Interviewer: How does an antibody grip a surface where charged side chains sit among small hydrophobic patches? That is the problem posed by this WxcM-like protein from Bacteroides.

The target sequence is: MIENDVVIGNNVTVKCGVQIWDGIELEDGVMVGANTTFTNDMYPRSKNREWKLLKTKVCKGASIGAGTTILPGLVIGENAMIGAGSVVTKSVPAGEIWVGNPAKFLRKIDEQ

The starting antibody Fv is: VH: EVQLVESGGGLVQPGGSLRLSCAASGFTLSDYAIHWVRQAPGKGLEWVASIITELRMTYYADSVKGRFTISADTSKNTAYLQMNSLRAEDTAVYYCARNLTPALKRPFTPILYWGQGTLVTVSS VL: DIQMTQSPSSLSASVGDRVTITCRASQSIRYSLAWYQQKPGKAPKLLIYSADDLESGVPSRFSGSRSGTDFTLTISSLQPEDFATYYCQQNYNSLYTFGQGTKVEIK

This is the structural model for those sequences.
């Protein structure tokens, strides 16, 4: 499901069960695994004023493992990889692999 | 106390090059988005470029793409704007500016701190 | 690209007047709109962030509002020190676009 203010680049793959709302940008070559949740509230509350959601951006070539939760207002950096089932609470630098709940740095991509 | 101090402005001929510096104090420069914003004499504000060193991201306005390069030297807590192929319309006061929040927390937030600006004049 | 169309380009008002400046985004930017004040020869100063949140130290006569893609800066009772140029600016995407500015002159 994609809302009307969403920006999606070329060659983007969005697997089943992902909802893309108007605060989400997916750049070229992004892969979003099944049942990934882009939350639209940092802390669910009846008042929306504190959250005033900022755009969440998934940069070129990033891949997000299935069943991941991503908090609002974050950047997933270019070619970053998020492990399946992760809970992403901070922006992820380009070229890094993050996993877990909360997601934490595991290693750089292609650092043999 | 947060401070940003621009330097390197001056007079340059069209087609020339100039490098601006933005020395930061009171915070770690690499933790925040750093912007260059310019203002031509008697005109409005125009965003030029941004760097988010921690996230390894850079962005440019279309008017400067391919001519200007933003960079940072974290060991000197300093950002730079390398300006090549300068044109008369690049004449402006150039401000260095910093976002409200650290980039890992939220990368796209308003600008809070501004430097005093440095004048670049591109004239024959 | 997100364009920010600001109006009016200038206005004249008396001390005590209610002043309203508007800014329209070319697409939804949600609440990612800031207002800045700039006095001659000085760097801009942040007044309002997130469309309607007042920055610390800014007088309460300043307020912001949002209706869809239309944003408004209001000065409820204009003071002599409010003589300045005001800019809106979007921070929704990486391309931090400014409006063209509104010069407020005090009669």
């Amino acid at each position: 499901m994609i809302e009307n203010d969403v920006v999606i680049g070329n060659n983007v793959t969005v697997k089943c069960g992902v909802q893309i709302w108007d605060g989400i940008e997916l750049e070229d070559g992004v892969m979003v695994g099944a049942n990934t949740t882009f939350t639209n509230d940092m802390y669910p509350r009846s008042k929306n004023r504190e959250w005033k959601l900022l755009k969440t951006k998934v940069c070129k070539g990033a891949s997000i493992g299935a069943g991941t939760t991503i908090l609002p207002g974050l950047v997933i950096g270019e070619n970053a990889m998020i492990g399946a089932g992760s809970v992403v609470t901070k922006s992820v630098p380009a070229g890094e692999i993050w996993v877990g709940n909360p997601a934490k740095f595991l290693r750089k991509i292609d650092e043999q | 106390e947060v401070q940003l101090v621009e330097s390197g402005g001056g007079l340059v001929q069209p087609g020339g090059s100039l490098r601006l510096s933005c020395a930061a104090s009171g915070f770690t420069l690499s933790d925040y988005a750093i912007h260059w914003v310019r203002q031509a004499p008697g005109k409005g504000l125009e965003w030029v470029a941004s760097i988010i060193t921690e996230l390894r991201m850079t962005y440019y306005a279309d008017s400067v793409k391919g001519r200007f390069t933003i960079s940072a030297d974290t060991s000197k807590n300093t950002a730079y704007l390398q300006m090549n192929s300068l044109r008369a319309e690049d004449t402006a006061v150039y401000y260095c500016a910093r976002n409200l929040t650290p980039a890992l927390k939220r990368p796209f937030t308003p600008i809070l701190y501004w430097g005093q600006g440095t004048l670049v004049t591109v004239s024959s | 690209d997100i364009q920010m169309t600001q109006s009016p380009s200038s206005l004249s008002a008396s001390v005590g007047d209610r002043v309203t400046i508007t800014c329209r985004a070319s697409q939804s930017i949600r609440y990612s709109l800031a207002w800045y004040q700039q006095k001659p020869g000085k760097a801009p100063k942040l007044l309002i962030y997130s469309a309607d949140d007042l920055e610390s130290g800014v007088p309460s006569r300043f307020s912001g509002s949002r209706s869809g893609t239309d944003f408004t800066l209001t000065i409820s009772s204009l003071q002599p020190e409010d003589f300045a140029t005001y800019y809106c600016q979007q921070n929704y995407n990486s391309l931090y676009t400014f409006g063209q500015g509104t010069k407020v002159e005090i009669k």

Designer: It must pair charges and cover nonpolar surface in the same pose. Every structure and binding effect discussed here is computed, not measured. Numbering is sequential along each chain, antibody residues are marked heavy or light, and the rest are the target's. Each variant is compared with the reference, the best design so far.

Interviewer: What happens with heavy T101->L, light Y31->W and light N91->F?

Designer: The variant is predicted to bind more weakly. Light Y31, in CDR-L1, lies against target K52, while the other two positions have no steady contact. All three side chains grow, but no reliable pose emerges to show whether crowding is responsible.

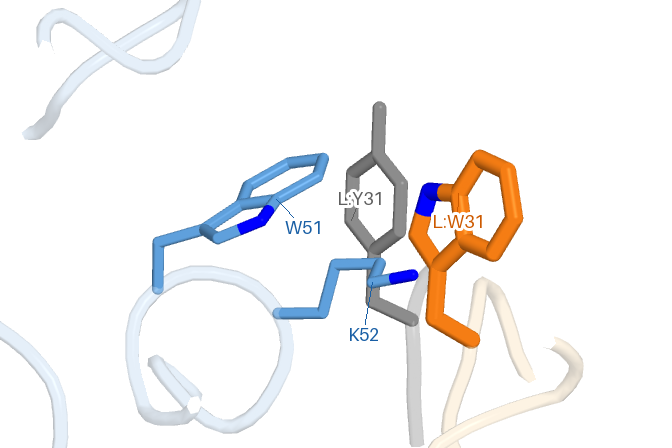
Light Y31->W beside target W51 and K52, with the old side chain gray, the new one orange and the target blue. In every panel, a dashed line is a polar contact in that particular model; the text follows the consensus of the predictions, so the two can differ.

Interviewer: And heavy T53->G, K105->T and R106->Y?

Designer: Expect a weaker binder. In CDR-H3, heavy R106 rests on target L54 and heavy K105 grazes G73 and L74; heavy T53 has no lasting contact. The new arrangement is too uncertain to single out a cause.

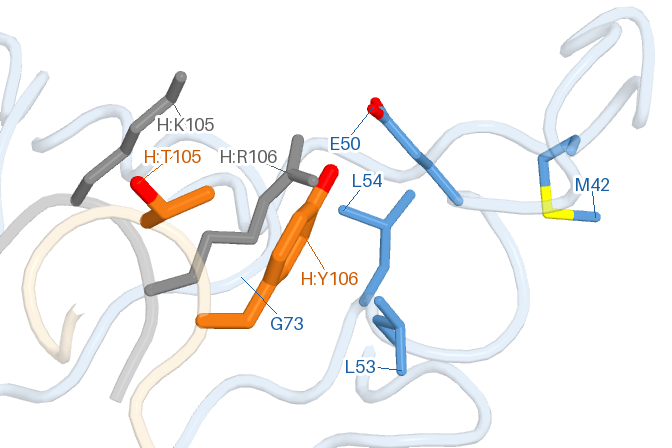
Heavy R106->Y and K105->T near target E50, L53, L54 and G73.

Interviewer: What about heavy L104->K with light D53->S and S94->K?

Designer: Predicted binding is weaker, with no dependable pose. Light D53 gives up its salt bridge to target K52, and lysines replace residues touching S91 and K57. Extra positive charge may suit this lysine-rich surface poorly.

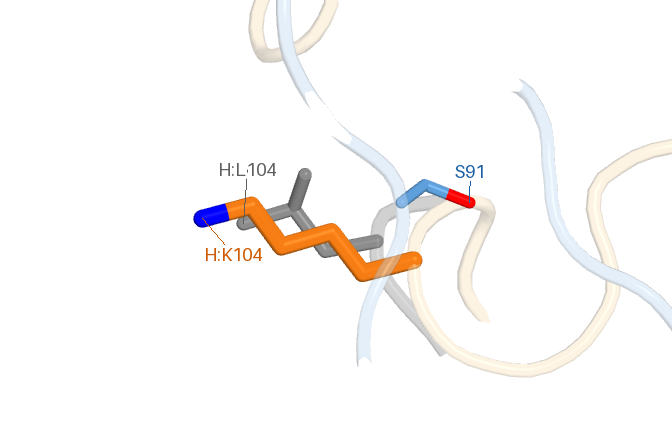
Heavy L104->K beside target S91.

Interviewer: Take heavy P107->I, heavy F108->Y and light D52->E.

Designer: This is expected to be a weaker binder. In the reference, both CDR-H3 residues cover target V75, and light D52 pairs with K52. Losing proline's rigidity could unsettle the loop, though the model cannot place this variant with confidence.

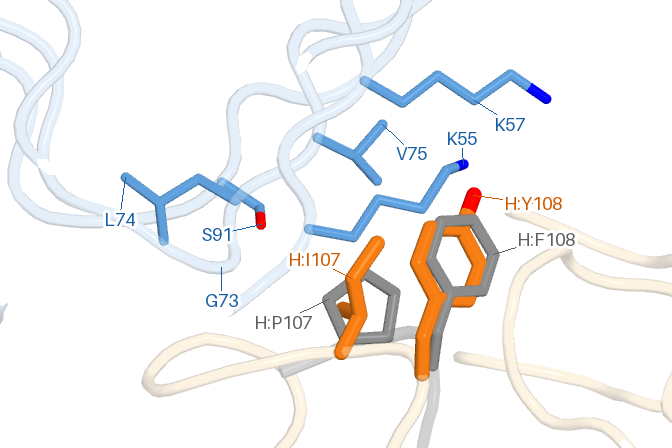
Heavy F108->Y and P107->I near target K55, K57, G73 and V75.

Interviewer: How do heavy L55->E and L104->E fare?

Designer: The pair is predicted to bind more weakly. Heavy L55, in CDR-H2, sits on target V75, S91 and P93, and heavy L104 also meets S91. Charges replace nonpolar contacts, but the resulting pose is unresolved.

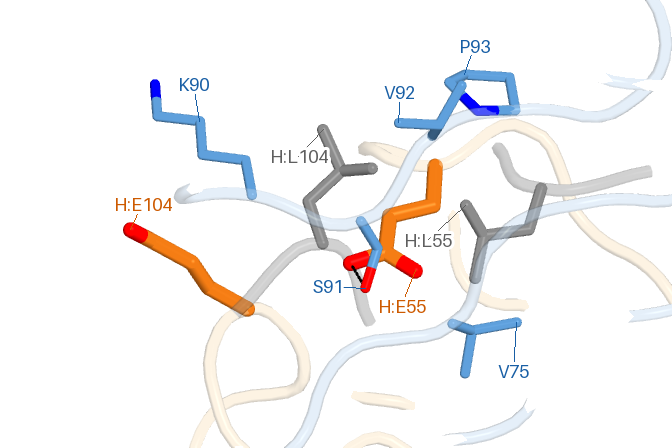
Heavy L55->E and L104->E near target V75, K90, S91 and P93.

Interviewer: Suppose heavy T101->L is paired with heavy R106->Y.

Designer: That variant is predicted to bind more tightly and becomes the reference. Where arginine lay on target L54, tyrosine covers E50, L53 and L54 and hydrogen-bonds to E50. A ring with a polar tip plausibly suits leucines bordered by an acid. Heavy L101 just brushes L53. Both mutations appeared in losing variants, so their companions evidently matter.

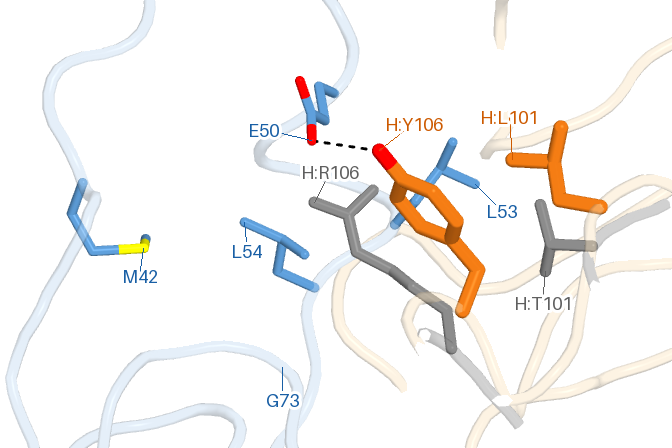
Heavy R106->Y and T101->L near target E50, L53 and L54.

Interviewer: What of heavy E54->N and light D53->H?

Designer: The prediction is weaker binding, without a trustworthy pose. Heavy E54 only skims target P93, but light D53, in CDR-L2, now forms salt bridges with both R49 and K52. Histidine lacks the negative charge for that job, a possible reason.

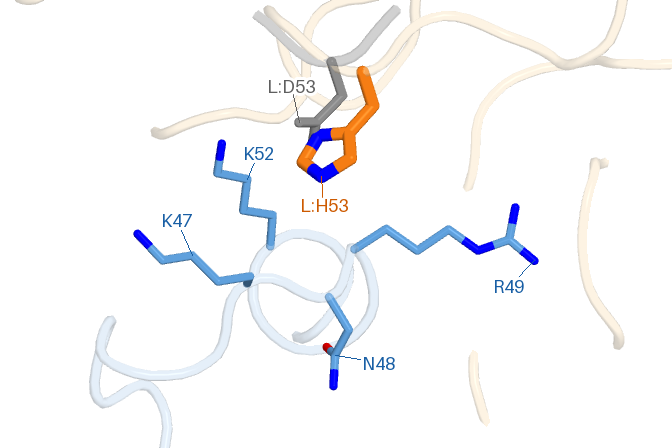
Light D53->H near target R49 and K52.

Interviewer: Consider heavy L112->A with light S28->Y and Y31->W.

Designer: A stronger binder is expected, so all three carry forward. In CDR-L1, light S28 hydrogen-bonded to target D5; tyrosine lies against D5 and bonds to D22. Light W31 covers W51 and K52 as the tyrosine did, with a broader ring. Heavy 112 has no steady contact either way. Added aromatic surface may help, though no mutation is isolated.

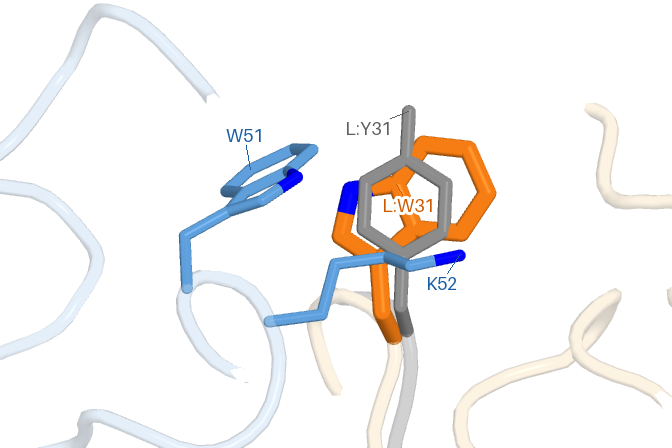
Light Y31->W beside target W51 and K52.

Interviewer: And heavy L55->V with light Y28->K and S94->N?

Designer: This one is predicted to bind far more weakly. The shorter valine loses target V75 and a backbone hydrogen bond with A94. Light N94 barely reaches K57, to which serine hydrogen-bonded. Light K28 gains a salt bridge with D5 and a bond to the N4 backbone, apparently too little compensation.

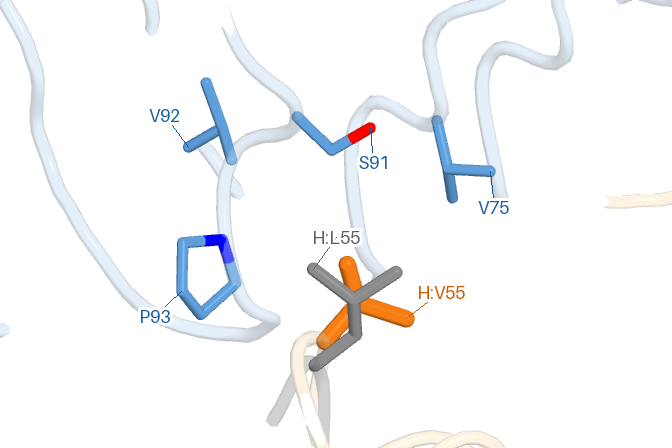
Heavy L55->V near target V75, S91 and P93.

Interviewer: What follows from heavy L104->E, heavy T109->S and light S94->Q?

Designer: Predicted binding is tighter, making this the reference. Heavy E104 keeps a backbone hydrogen bond to target S91 and adds a salt bridge with K90, a natural partner for an acid. Light Q94, in CDR-L3, preserves the bond to K57. Heavy S109 touches L53 less than threonine did.

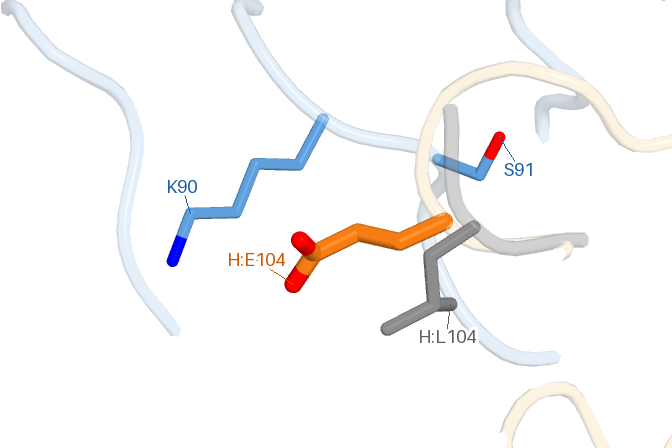
Heavy L104->E beside target K90 and S91.

Interviewer: How about heavy I52->M and L55->E?

Designer: They are expected to give a stronger binder, and both stay. Heavy M52, like isoleucine, has no steady contact. Heavy E55 keeps target S91 but loses P93 and the A94 backbone bond. Meanwhile heavy R56 settles onto P93 and escapes the like charge of K108, heavy M57 reaches S91, and heavy K105 meets L54. That rearrangement may explain the gain, although heavy E104 loses K90. The two glutamates that lost together earlier are now both present.

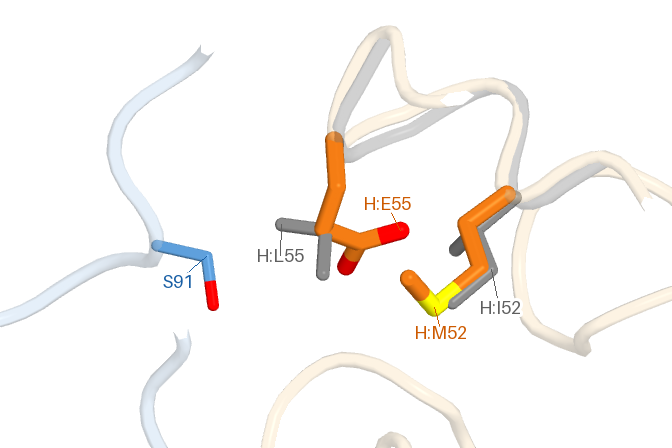
Heavy L55->E and I52->M with target S91, the old binder laid onto the new pose.

Interviewer: What do heavy F108->Y and light Y28->F do?

Designer: The variant is predicted to bind more weakly. Heavy Y108 covers target K55, K57 and V75 just as phenylalanine does. Light F28 still lies on D5 and V7 but lacks the hydroxyl that by now bonds to D5. That loss is the visible difference, though heavy Y108 may contribute.

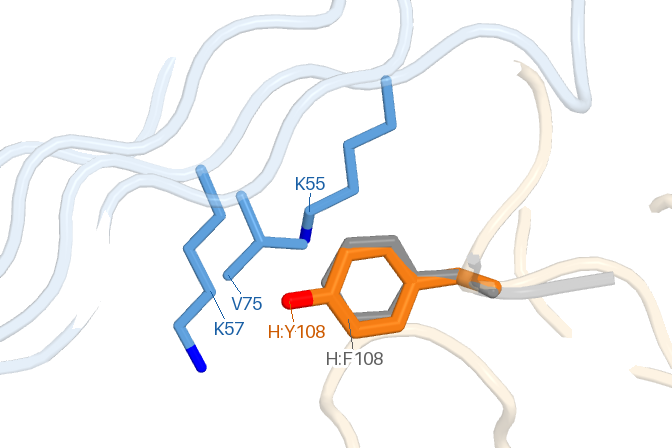
Heavy F108->Y against target K55, K57 and V75.

Interviewer: And heavy L100->A with light Y28->G?

Designer: A weaker binder is expected. Heavy 100 has no lasting contact before or after. Glycine gives up target D5 and V7, and nearby light R30 loses G23 and its bonds to the K52 and L54 backbone. The tyrosine may therefore help position CDR-L1.

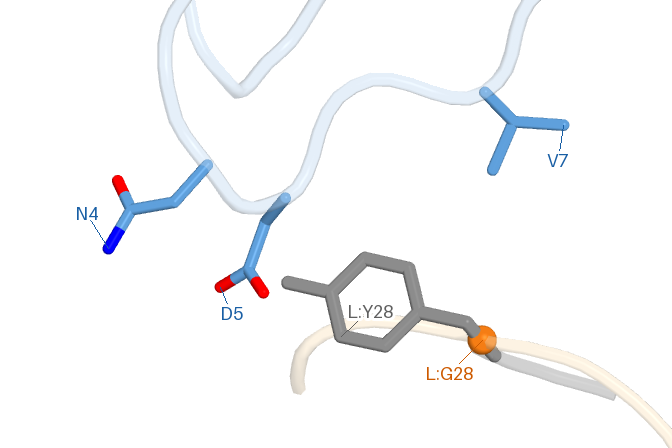
Light Y28->G near target N4, D5 and V7.

Interviewer: Where do heavy S109->I, light Y49->I and light S50->V lead?

Designer: To much weaker predicted binding. Light Y49, a framework residue, hydrogen-bonds to target R49 and lies against R49 and L53; isoleucine keeps only the packing on R49. Light V50 adds L53 to its K52 contact, while heavy I109 still hardly touches L53. Heavy Y106 also stops packing against E50. New polar contacts elsewhere do not seem to offset these losses.

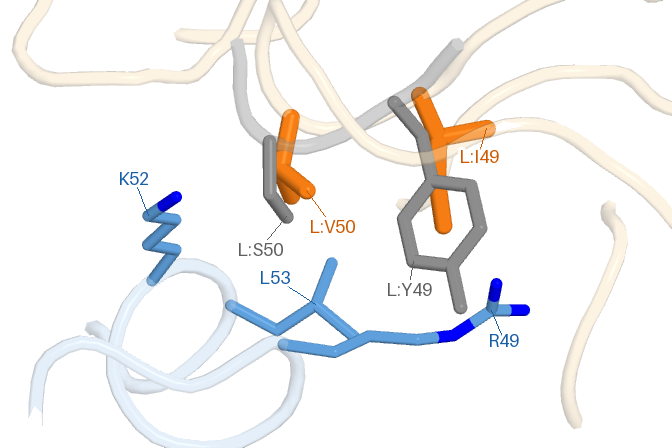
Light S50->V and Y49->I near target R49, K52 and L53.

Interviewer: Take heavy L101->I, heavy Y106->F and light D53->G.

Designer: That is expected to be a far weaker binder. Without the hydroxyl, heavy F106 leaves target E50 and L53 and lies on L54, K55 and G73. Heavy I101 loses the leucine's hold on L53, and light G53 cannot pair with K52. Any of these could matter.

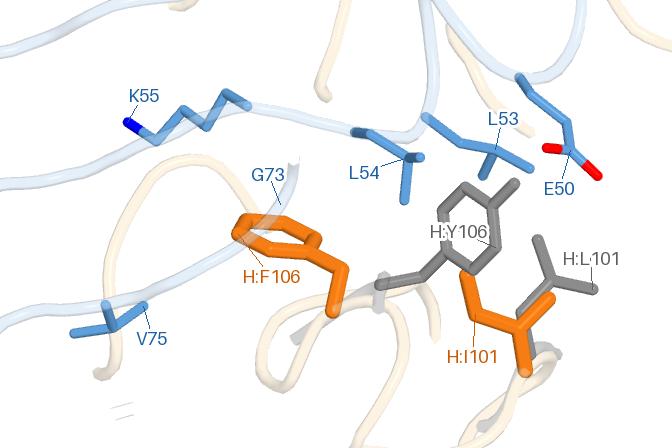
Heavy Y106->F and L101->I near target E50, L53, L54, K55 and G73.

Interviewer: What about heavy L101->M and P107->G?

Designer: The variant is predicted to bind much more weakly, and no convincing pose is found. In the reference, heavy L101 rests on target L53 and heavy P107 on G73 and V75. Methionine and glycine are both more flexible, so CDR-H3 may lose its shape.

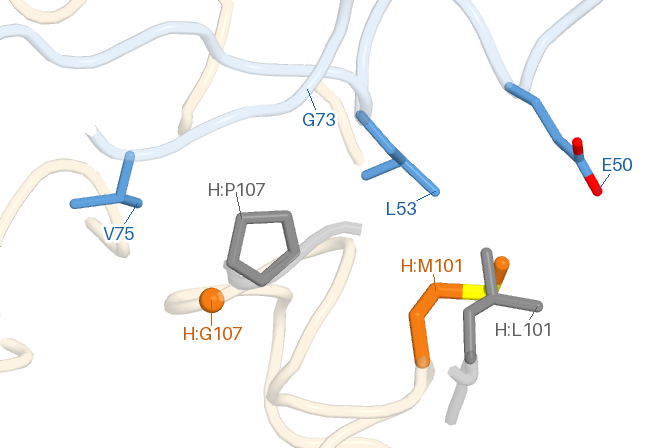
Heavy L101->M and P107->G near target E50, L53, G73 and V75.

Interviewer: Which design comes out best?

Designer: The reference reached with heavy I52->M and L55->E. It also carries heavy T101->L, L104->E, R106->Y, T109->S and L112->A, and light S28->Y, Y31->W and S94->Q. It is predicted to bind far more tightly than the start, with a confidently modelled interface.

Its sequence is: VH: EVQLVESGGGLVQPGGSLRLSCAASGFTLSDYAIHWVRQAPGKGLEWVASIMTEERMTYYADSVKGRFTISADTSKNTAYLQMNSLRAEDTAVYYCARNLLPAEKYPFSPIAYWGQGTLVTVSS VL: DIQMTQSPSSLSASVGDRVTITCRASQYIRWSLAWYQQKPGKAPKLLIYSADDLESGVPSRFSGSRSGTDFTLTISSLQPEDFATYYCQQNYNQLYTFGQGTKVEIK

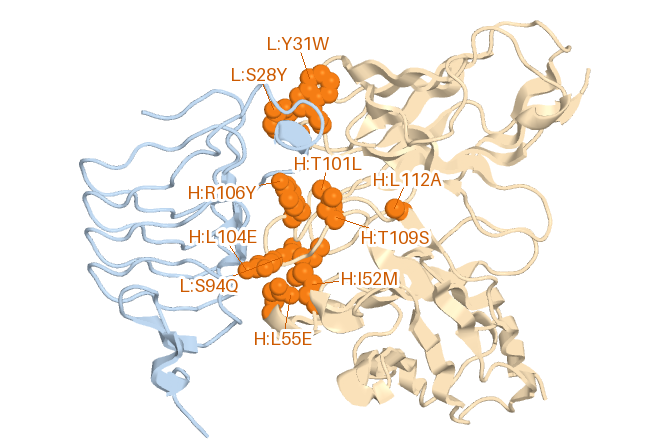
The whole final complex, target pale blue and binder pale orange, with side chains that differ from the start as orange spheres.

Interviewer: So what does this target want from a binder?

Designer: The predictions favor nonpolar cover for its hydrophobic patches: heavy L101 on target L53, heavy P107 and F108 around V75, and light W31 over W51 and K52. Where such patches border a charge, they favor tyrosine, which both packs and hydrogen-bonds: heavy Y106 at E50, light Y28 at D5 and light Y49 at R49. Exposed charges suit complementary partners, with light D52 and D53 at K52, heavy R56 at E96 and heavy K105 at D41.

They argue against removing those tyrosine hydroxyls, neutralizing light D53 or replacing heavy P107. Since mutations always come in groups here, each preference is an inference, and a mutation that loses in one setting can belong to a winner in another.